An arginine stands out on one helix of this NIPSNAP domain-containing protein, a positive charge at a site rich in leucines and aromatic rings. Here a nanobody is modelled against that site and altered through swaps, each trial starting from the best design so far, the parent. All structures and binding effects are computed, and only experiments could confirm them.

Target: MKLRILPGKTKEFYEAFAYAPKVFEAEKAAGIITGYSIMTSVNFEGPEKWDVMYVLHFKNMAVLDTSADLAEPIIAKVYGSPEKRAEVLRMRAESTEVVSSELVREIQLKPVP

Starting nanobody: QVQLVESGGGLVQAGGSLRLSCAASGSILFFFEMGWYRQAPGKQRELVAAIFFFFGTTYADSVKGRFTLSRDNAKNTVYLQMNSLKPEDTAVYYCNVWGIRRYWGQGTQVTVSS

Numbering runs sequentially along each chain, without an antibody scheme. Swapped residues always belong to the binder, whose binding loops are CDR1, CDR2 and CDR3.

Do Phe31 to Tyr, Thr58 to Phe and Arg101 to Met strengthen, weaken or preserve binding? In the parent, Phe31 (CDR1) lies against target Phe58, Leu64 and Leu103, Thr58 (CDR2) meets target Leu89, and Arg101 (CDR3) grazes target Glu97.

Result: They preserve it, by this estimate, and the parent stays. Tyr31 keeps only Leu64, the binder's new Phe58 adds target Arg90, and Met101 finds no lasting partner. Losses and gains may cancel.

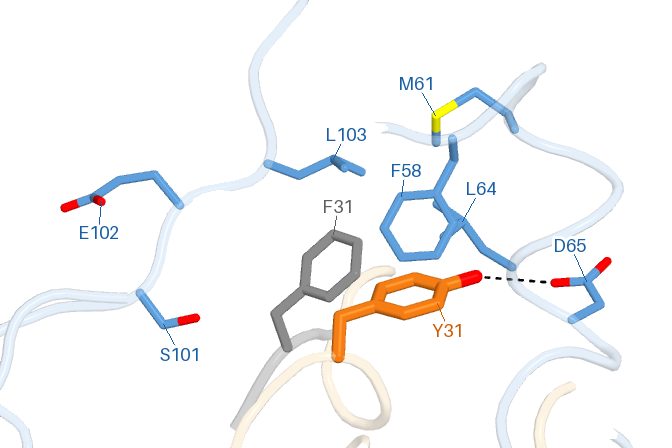
Phe31 to Tyr near target Phe58, Leu64 and Leu103, with the old side chain gray, the new one orange and target residues blue. Throughout, dashed lines are the polar contacts of just the one model drawn; the description keeps to bonds found in a majority of the models.

Does combining Phe31 to Tyr, Phe55 to Ala and Thr58 to Ser enhance affinity? Phe55, in CDR2, nestles among target Ala20, Val23, Phe24, Tyr54 and Arg92.

Result: No, predicted affinity is greatly diminished, and the binder cannot be placed reliably. Removing a ring from that largely hydrophobic pocket is the likeliest cause, though the swap is not tested alone.

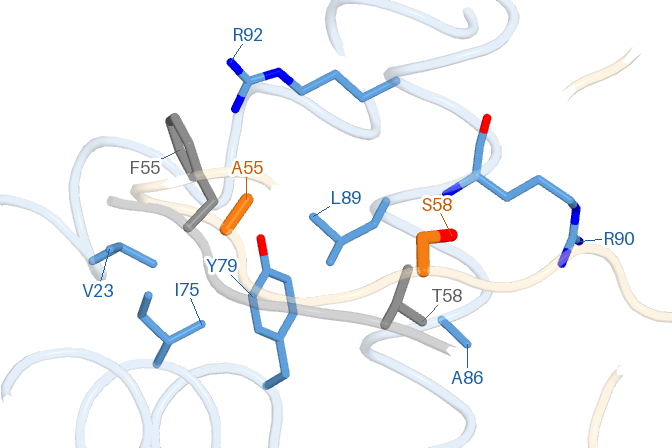
Phe55 to Ala and Thr58 to Ser, with target Val23, Leu89 and Arg92.

Do Glu33 to Arg, Thr58 to Ile and Arg102 to Pro strengthen the binder's hold? Glu33 (CDR1) forms a salt bridge with target Arg92, and Arg102 (CDR3) forms one with target Glu48.

Result: No, predicted binding gets far weaker. No trustworthy pose emerges, but the swaps remove both charge pairings and probably set one arginine against another.

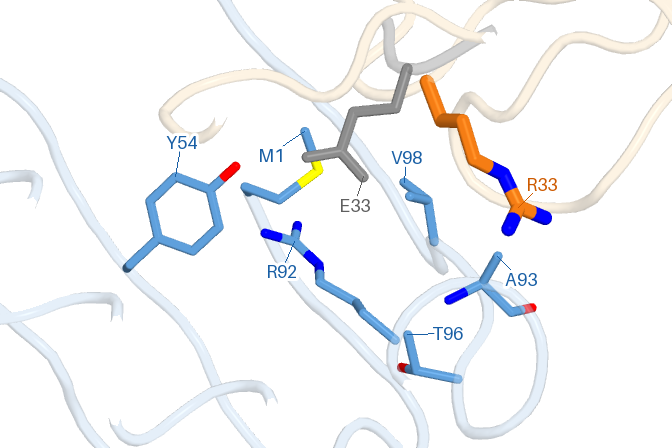
Glu33 to Arg, overlaid on the parent's pose near target Met1, Tyr54 and Arg92.

What verdict describes the predicted effect of Gly99 to Glu? This CDR3 glycine just brushes target Val98.

Result: Decline, and a large one, with no dependable pose. Glutamate may be too bulky beside the target strand, or be repelled by target Glu97.

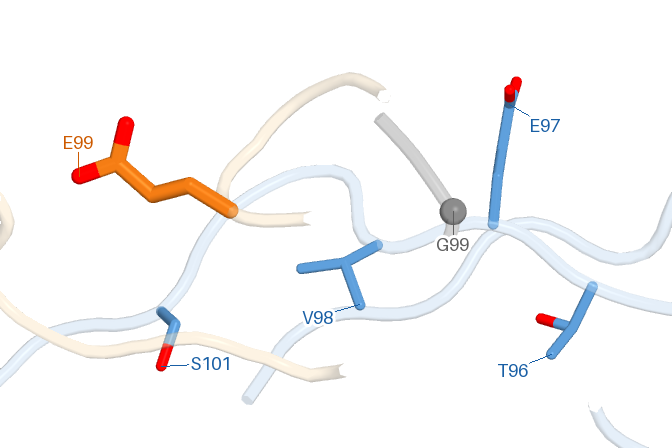
Gly99 to Glu, overlaid on the parent's pose beside target Glu97 and Val98.

In the model, do Phe52 to Ala and Phe54 to Trp tighten or loosen the complex? Both sit in CDR2, Phe52 against target Leu89, Arg92 and Ala93, and Phe54 against target Leu56, Phe58 and Ser67.

Result: They loosen it greatly, leaving the binder's position uncertain. Alanine may leave a gap, tryptophan may crowd its neighbours, or both.

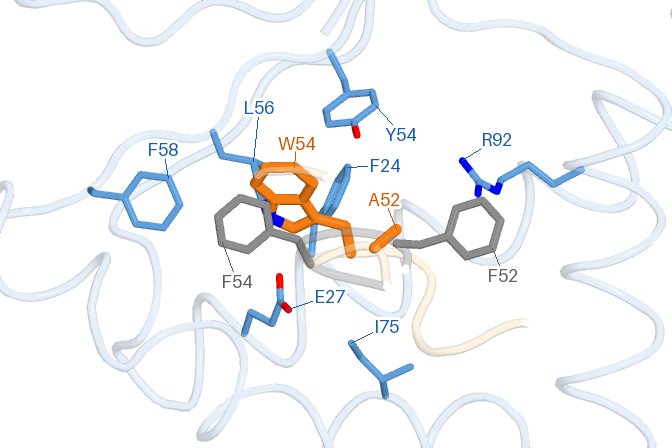
Phe52 to Ala and Phe54 to Trp, with target Leu56, Phe58 and Arg92.

Is Gly56 to Phe likely to strengthen, weaken or preserve binding? This CDR2 glycine lightly touches target Glu72 and Arg85.

Result: It weakens binding, by this estimate. The model settles on no clear arrangement, perhaps because the loop needs glycine's small size or flexibility.

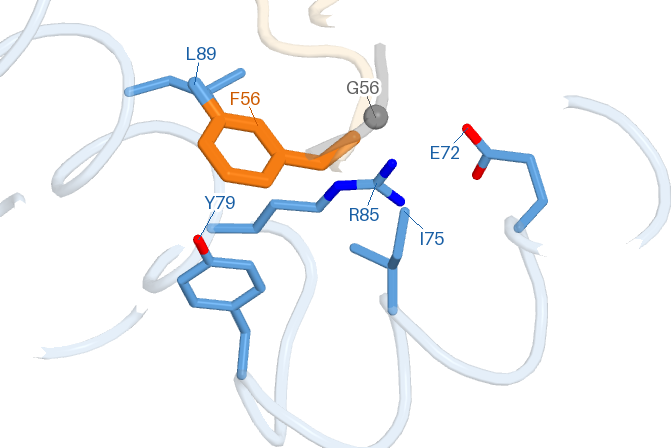
Gly56 to Phe near target Glu72, Tyr79 and Arg85.

Does Phe52 to Glu enhance affinity over the parent? It replaces the ring resting on target Leu89, Arg92 and Ala93 with an acid.

Result: No, computed affinity is sharply diminished, with no convincing pose. Even beside an arginine, this position seems to need a broad nonpolar surface more than a negative charge.

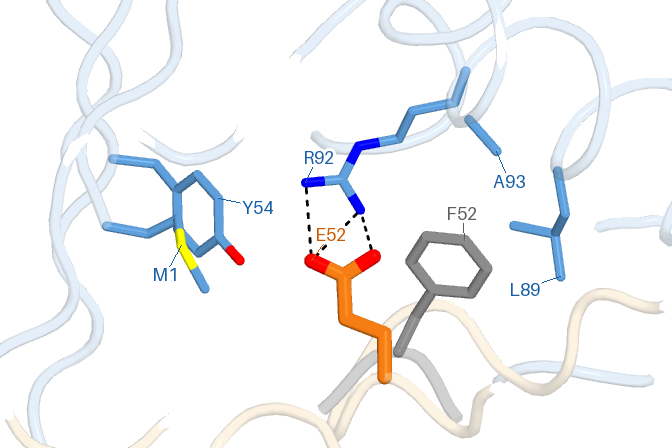
Phe52 to Glu beside target Leu89, Arg92 and Ala93.

Do Tyr59 to Phe and Trp98 to Leu strengthen the binder's grip? Tyr59 (CDR2) has no stable target contact, while Trp98 (CDR3) skims target Ala93 and Val98.

Result: Yes, predicted binding strengthens, and this becomes the parent. Phe59 still lacks a partner and Leu98 makes only light contact. Binder Phe55, however, trades target Arg92 for Phe17 and gains a backbone hydrogen bond to target Tyr79. The binder may be settling differently, but neither swap can take sole credit.

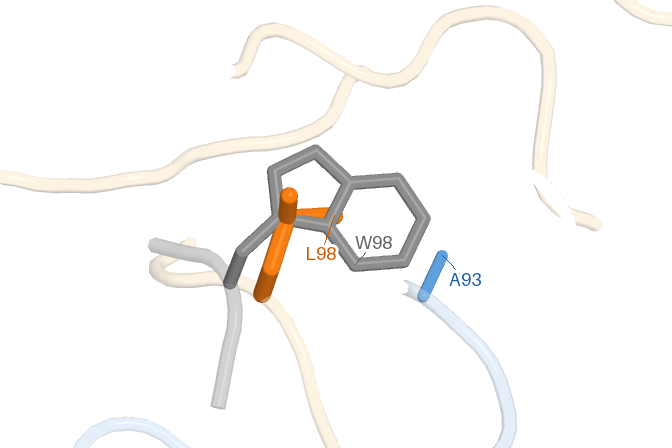
Trp98 to Leu next to target Ala93.

What is the predicted effect of Phe52 to Tyr with Phe54 to His? Both swaps add polarity, at the target's Leu89 and Leu56 patches respectively.

Result: None, or nearly so, and the parent stays. His54 hydrogen bonds to target Glu27 and Ser67, but Tyr52 leaves Leu89, and binder Glu33 loses its bonds to target Tyr54 and Arg92. New polar contacts may offset those lost.

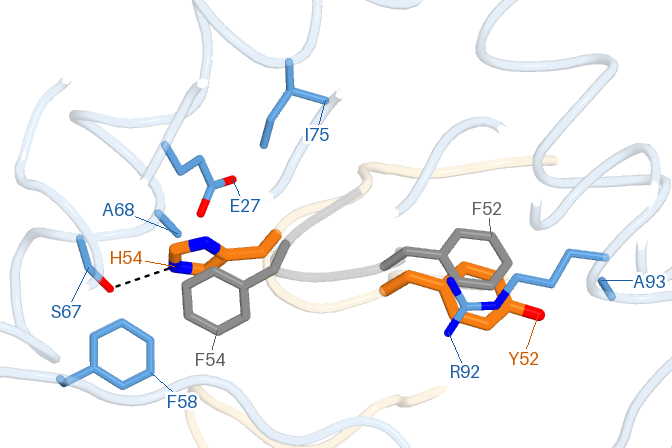
Phe52 to Tyr and Phe54 to His, with target Glu27, Ser67 and Arg92.

Does Thr58 to Phe, on its own, tighten or loosen the modelled complex? The threonine leans on target Leu89.

Result: Neither; the modelled complex is about as tight, and the swap is dropped. The ring also reaches target Arg90, but that extra contact apparently adds little.

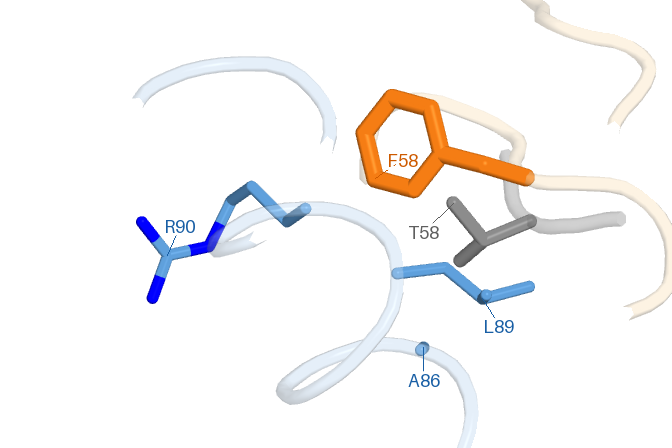
Thr58 to Phe beside target Ala86, Leu89 and Arg90.

What is the best estimate for Phe55 to Leu, Gly56 to Tyr and Thr57 to Pro: stronger, weaker or preserved binding? Phe55 occupies the pocket at target Phe24, Gly56 skirts target Arg85, and the Thr57 backbone hydrogen bonds to that arginine.

Result: Far weaker, by this estimate, with no reliable placement. Losing a ring, enlarging a glycine and stiffening the backbone could each disrupt CDR2.

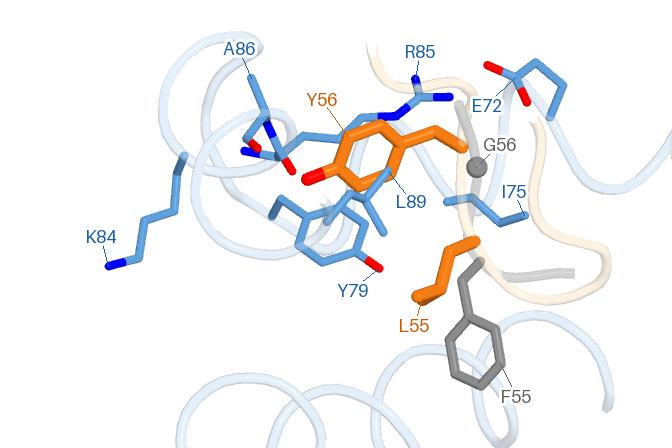
Phe55 to Leu and Gly56 to Tyr, overlaid on the parent's pose near target Ile75, Tyr79 and Arg85.

Is affinity enhanced by Phe30 to Pro, Phe54 to Ile and Gly99 to Tyr? Phe30 (CDR1) covers target Leu64 and Asp65, Phe54 spans target Leu56, Phe58, Ser67 and Ala68, and Gly99 makes only glancing contacts.

Result: No, predicted affinity is diminished. Pro30 keeps Leu64 and Tyr99 meets target Val98, but Ile54 reaches only target Glu27 and Leu56. Poorer filling at position 54 may contribute.

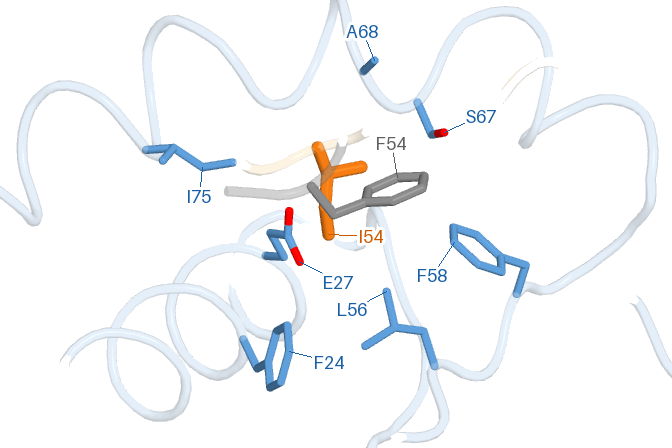
Phe54 to Ile among target Glu27, Leu56 and Phe58.

Does Ile100 to Arg strengthen the hold on the target? This CDR3 isoleucine rests against target Leu6.

Result: Yes, modelled binding strengthens, and the swap joins the parent. Arg100 only grazes target Glu97, but binder Leu98 now presses on target Ala93 and forms a backbone-to-backbone hydrogen bond with target Val98. A positive charge near that glutamate may help seat the loop along the strand.

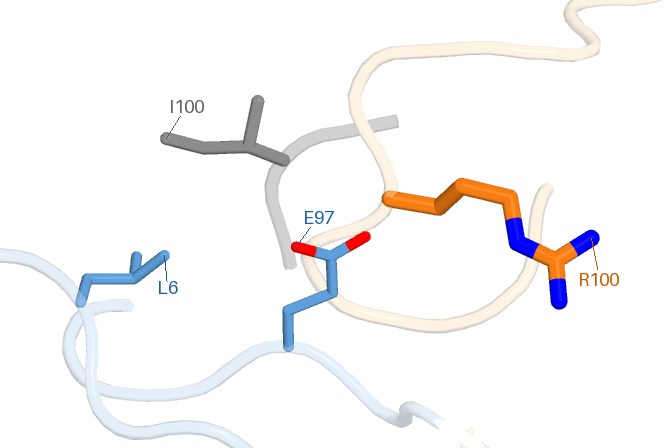
Ile100 to Arg with target Leu6 and Glu97.

Which verdict sums up the predicted effect of Glu33 to Pro? The glutamate touches target Met1, hydrogen bonds to target Tyr54 and pairs with target Arg92.

Result: Decline. Pro33 contacts target Met1 and Val98 but can make neither polar bond. The His54 variant loses the same bonds without a clear cost, perhaps because the histidine supplies replacements.

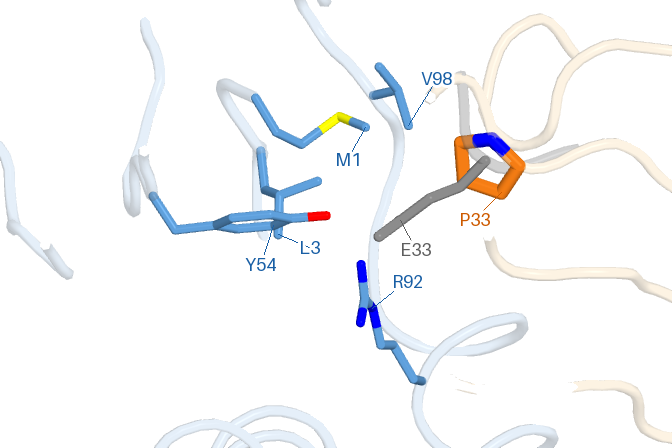
Glu33 to Pro near target Met1, Tyr54 and Arg92.

Do Phe52 to Tyr and Thr57 to Val tighten or loosen the computed complex? Phe52 sits on target Leu89, Arg92 and Ala93, while Thr57 now just brushes target Arg85 and Leu89.

Result: They loosen it in the model. Tyr52 keeps those partners and adds hydrogen bonds to the target backbone, while Val57 remains peripheral. Binder Phe55 loses target Phe17 and Tyr79 but regains Arg92. These contacts do not clearly explain the drop.

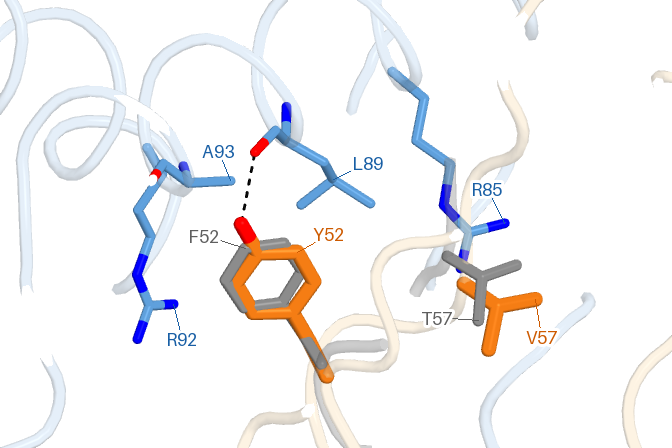
Phe52 to Tyr and Thr57 to Val, with target Arg85, Leu89 and Ala93.

Would Phe30 to Ala, Phe53 to Tyr and Val97 to Glu strengthen, weaken or preserve binding? Phe30 now only skims target Leu64, Phe53 (CDR2) grazes target Ala68, and Val97 (CDR3) lies against target Val98.

Result: They strengthen it, by this estimate, and all three are kept. Tyr53 settles on Ala68 and hydrogen bonds to the Leu64 backbone, binder Glu97 retains Val98, and Ala30 loses touch. Binder Phe31 also gives up contacts. The new hydroxyl plausibly helps, though its share is not isolated.

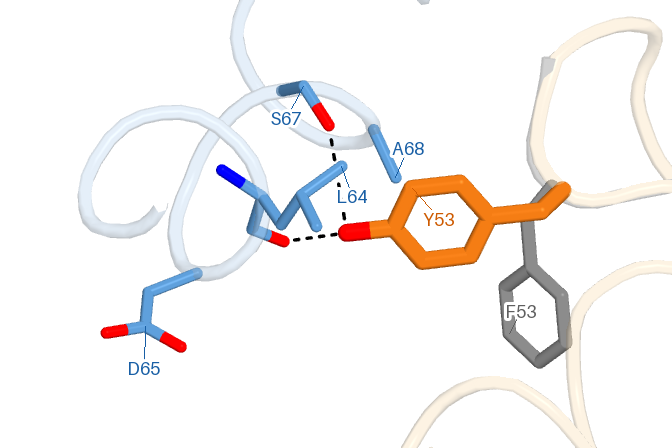
Phe53 to Tyr beside target Leu64 and Ala68.

This last variant is the best overall, carrying Phe30 to Ala, Phe53 to Tyr, Tyr59 to Phe, Val97 to Glu, Trp98 to Leu and Ile100 to Arg. It is predicted to bind far better than the start, with moderate confidence in its interface.

Final nanobody: QVQLVESGGGLVQAGGSLRLSCAASGSILAFFEMGWYRQAPGKQRELVAAIFYFFGTTFADSVKGRFTLSRDNAKNTVYLQMNSLKPEDTAVYYCNELGRRRYWGQGTQVTVSS

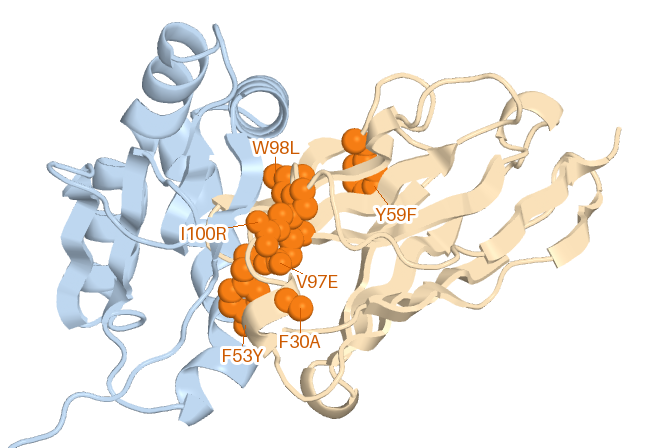
The whole final complex, with the target pale blue, the binder pale orange and side chains that differ from the start as orange spheres.

The predictions favor a binder with an aromatic CDR2: Phe52 against target Leu89, Arg92 and Ala93, Phe54 against target Leu56 and Phe58, and Phe55 in the pocket around target Phe24, with Tyr53 offering a hydrogen bond alongside. They also favor an acid at binder position 33, facing target Arg92. In CDR3, the preferred design lays Leu98 along the target's Val98 strand and places arginine at 100, where it ends up paired with target Glu48.

Binder position 58 accepts threonine or phenylalanine, and position 30 can do without its ring. The clearest things to avoid, each tested alone, are glutamate at 52 or 99, proline at 33 and a bulky ring in place of Gly56. Losing the ring at 54 or 55 also accompanies weaker predicted binding, though that evidence comes only from combined swaps.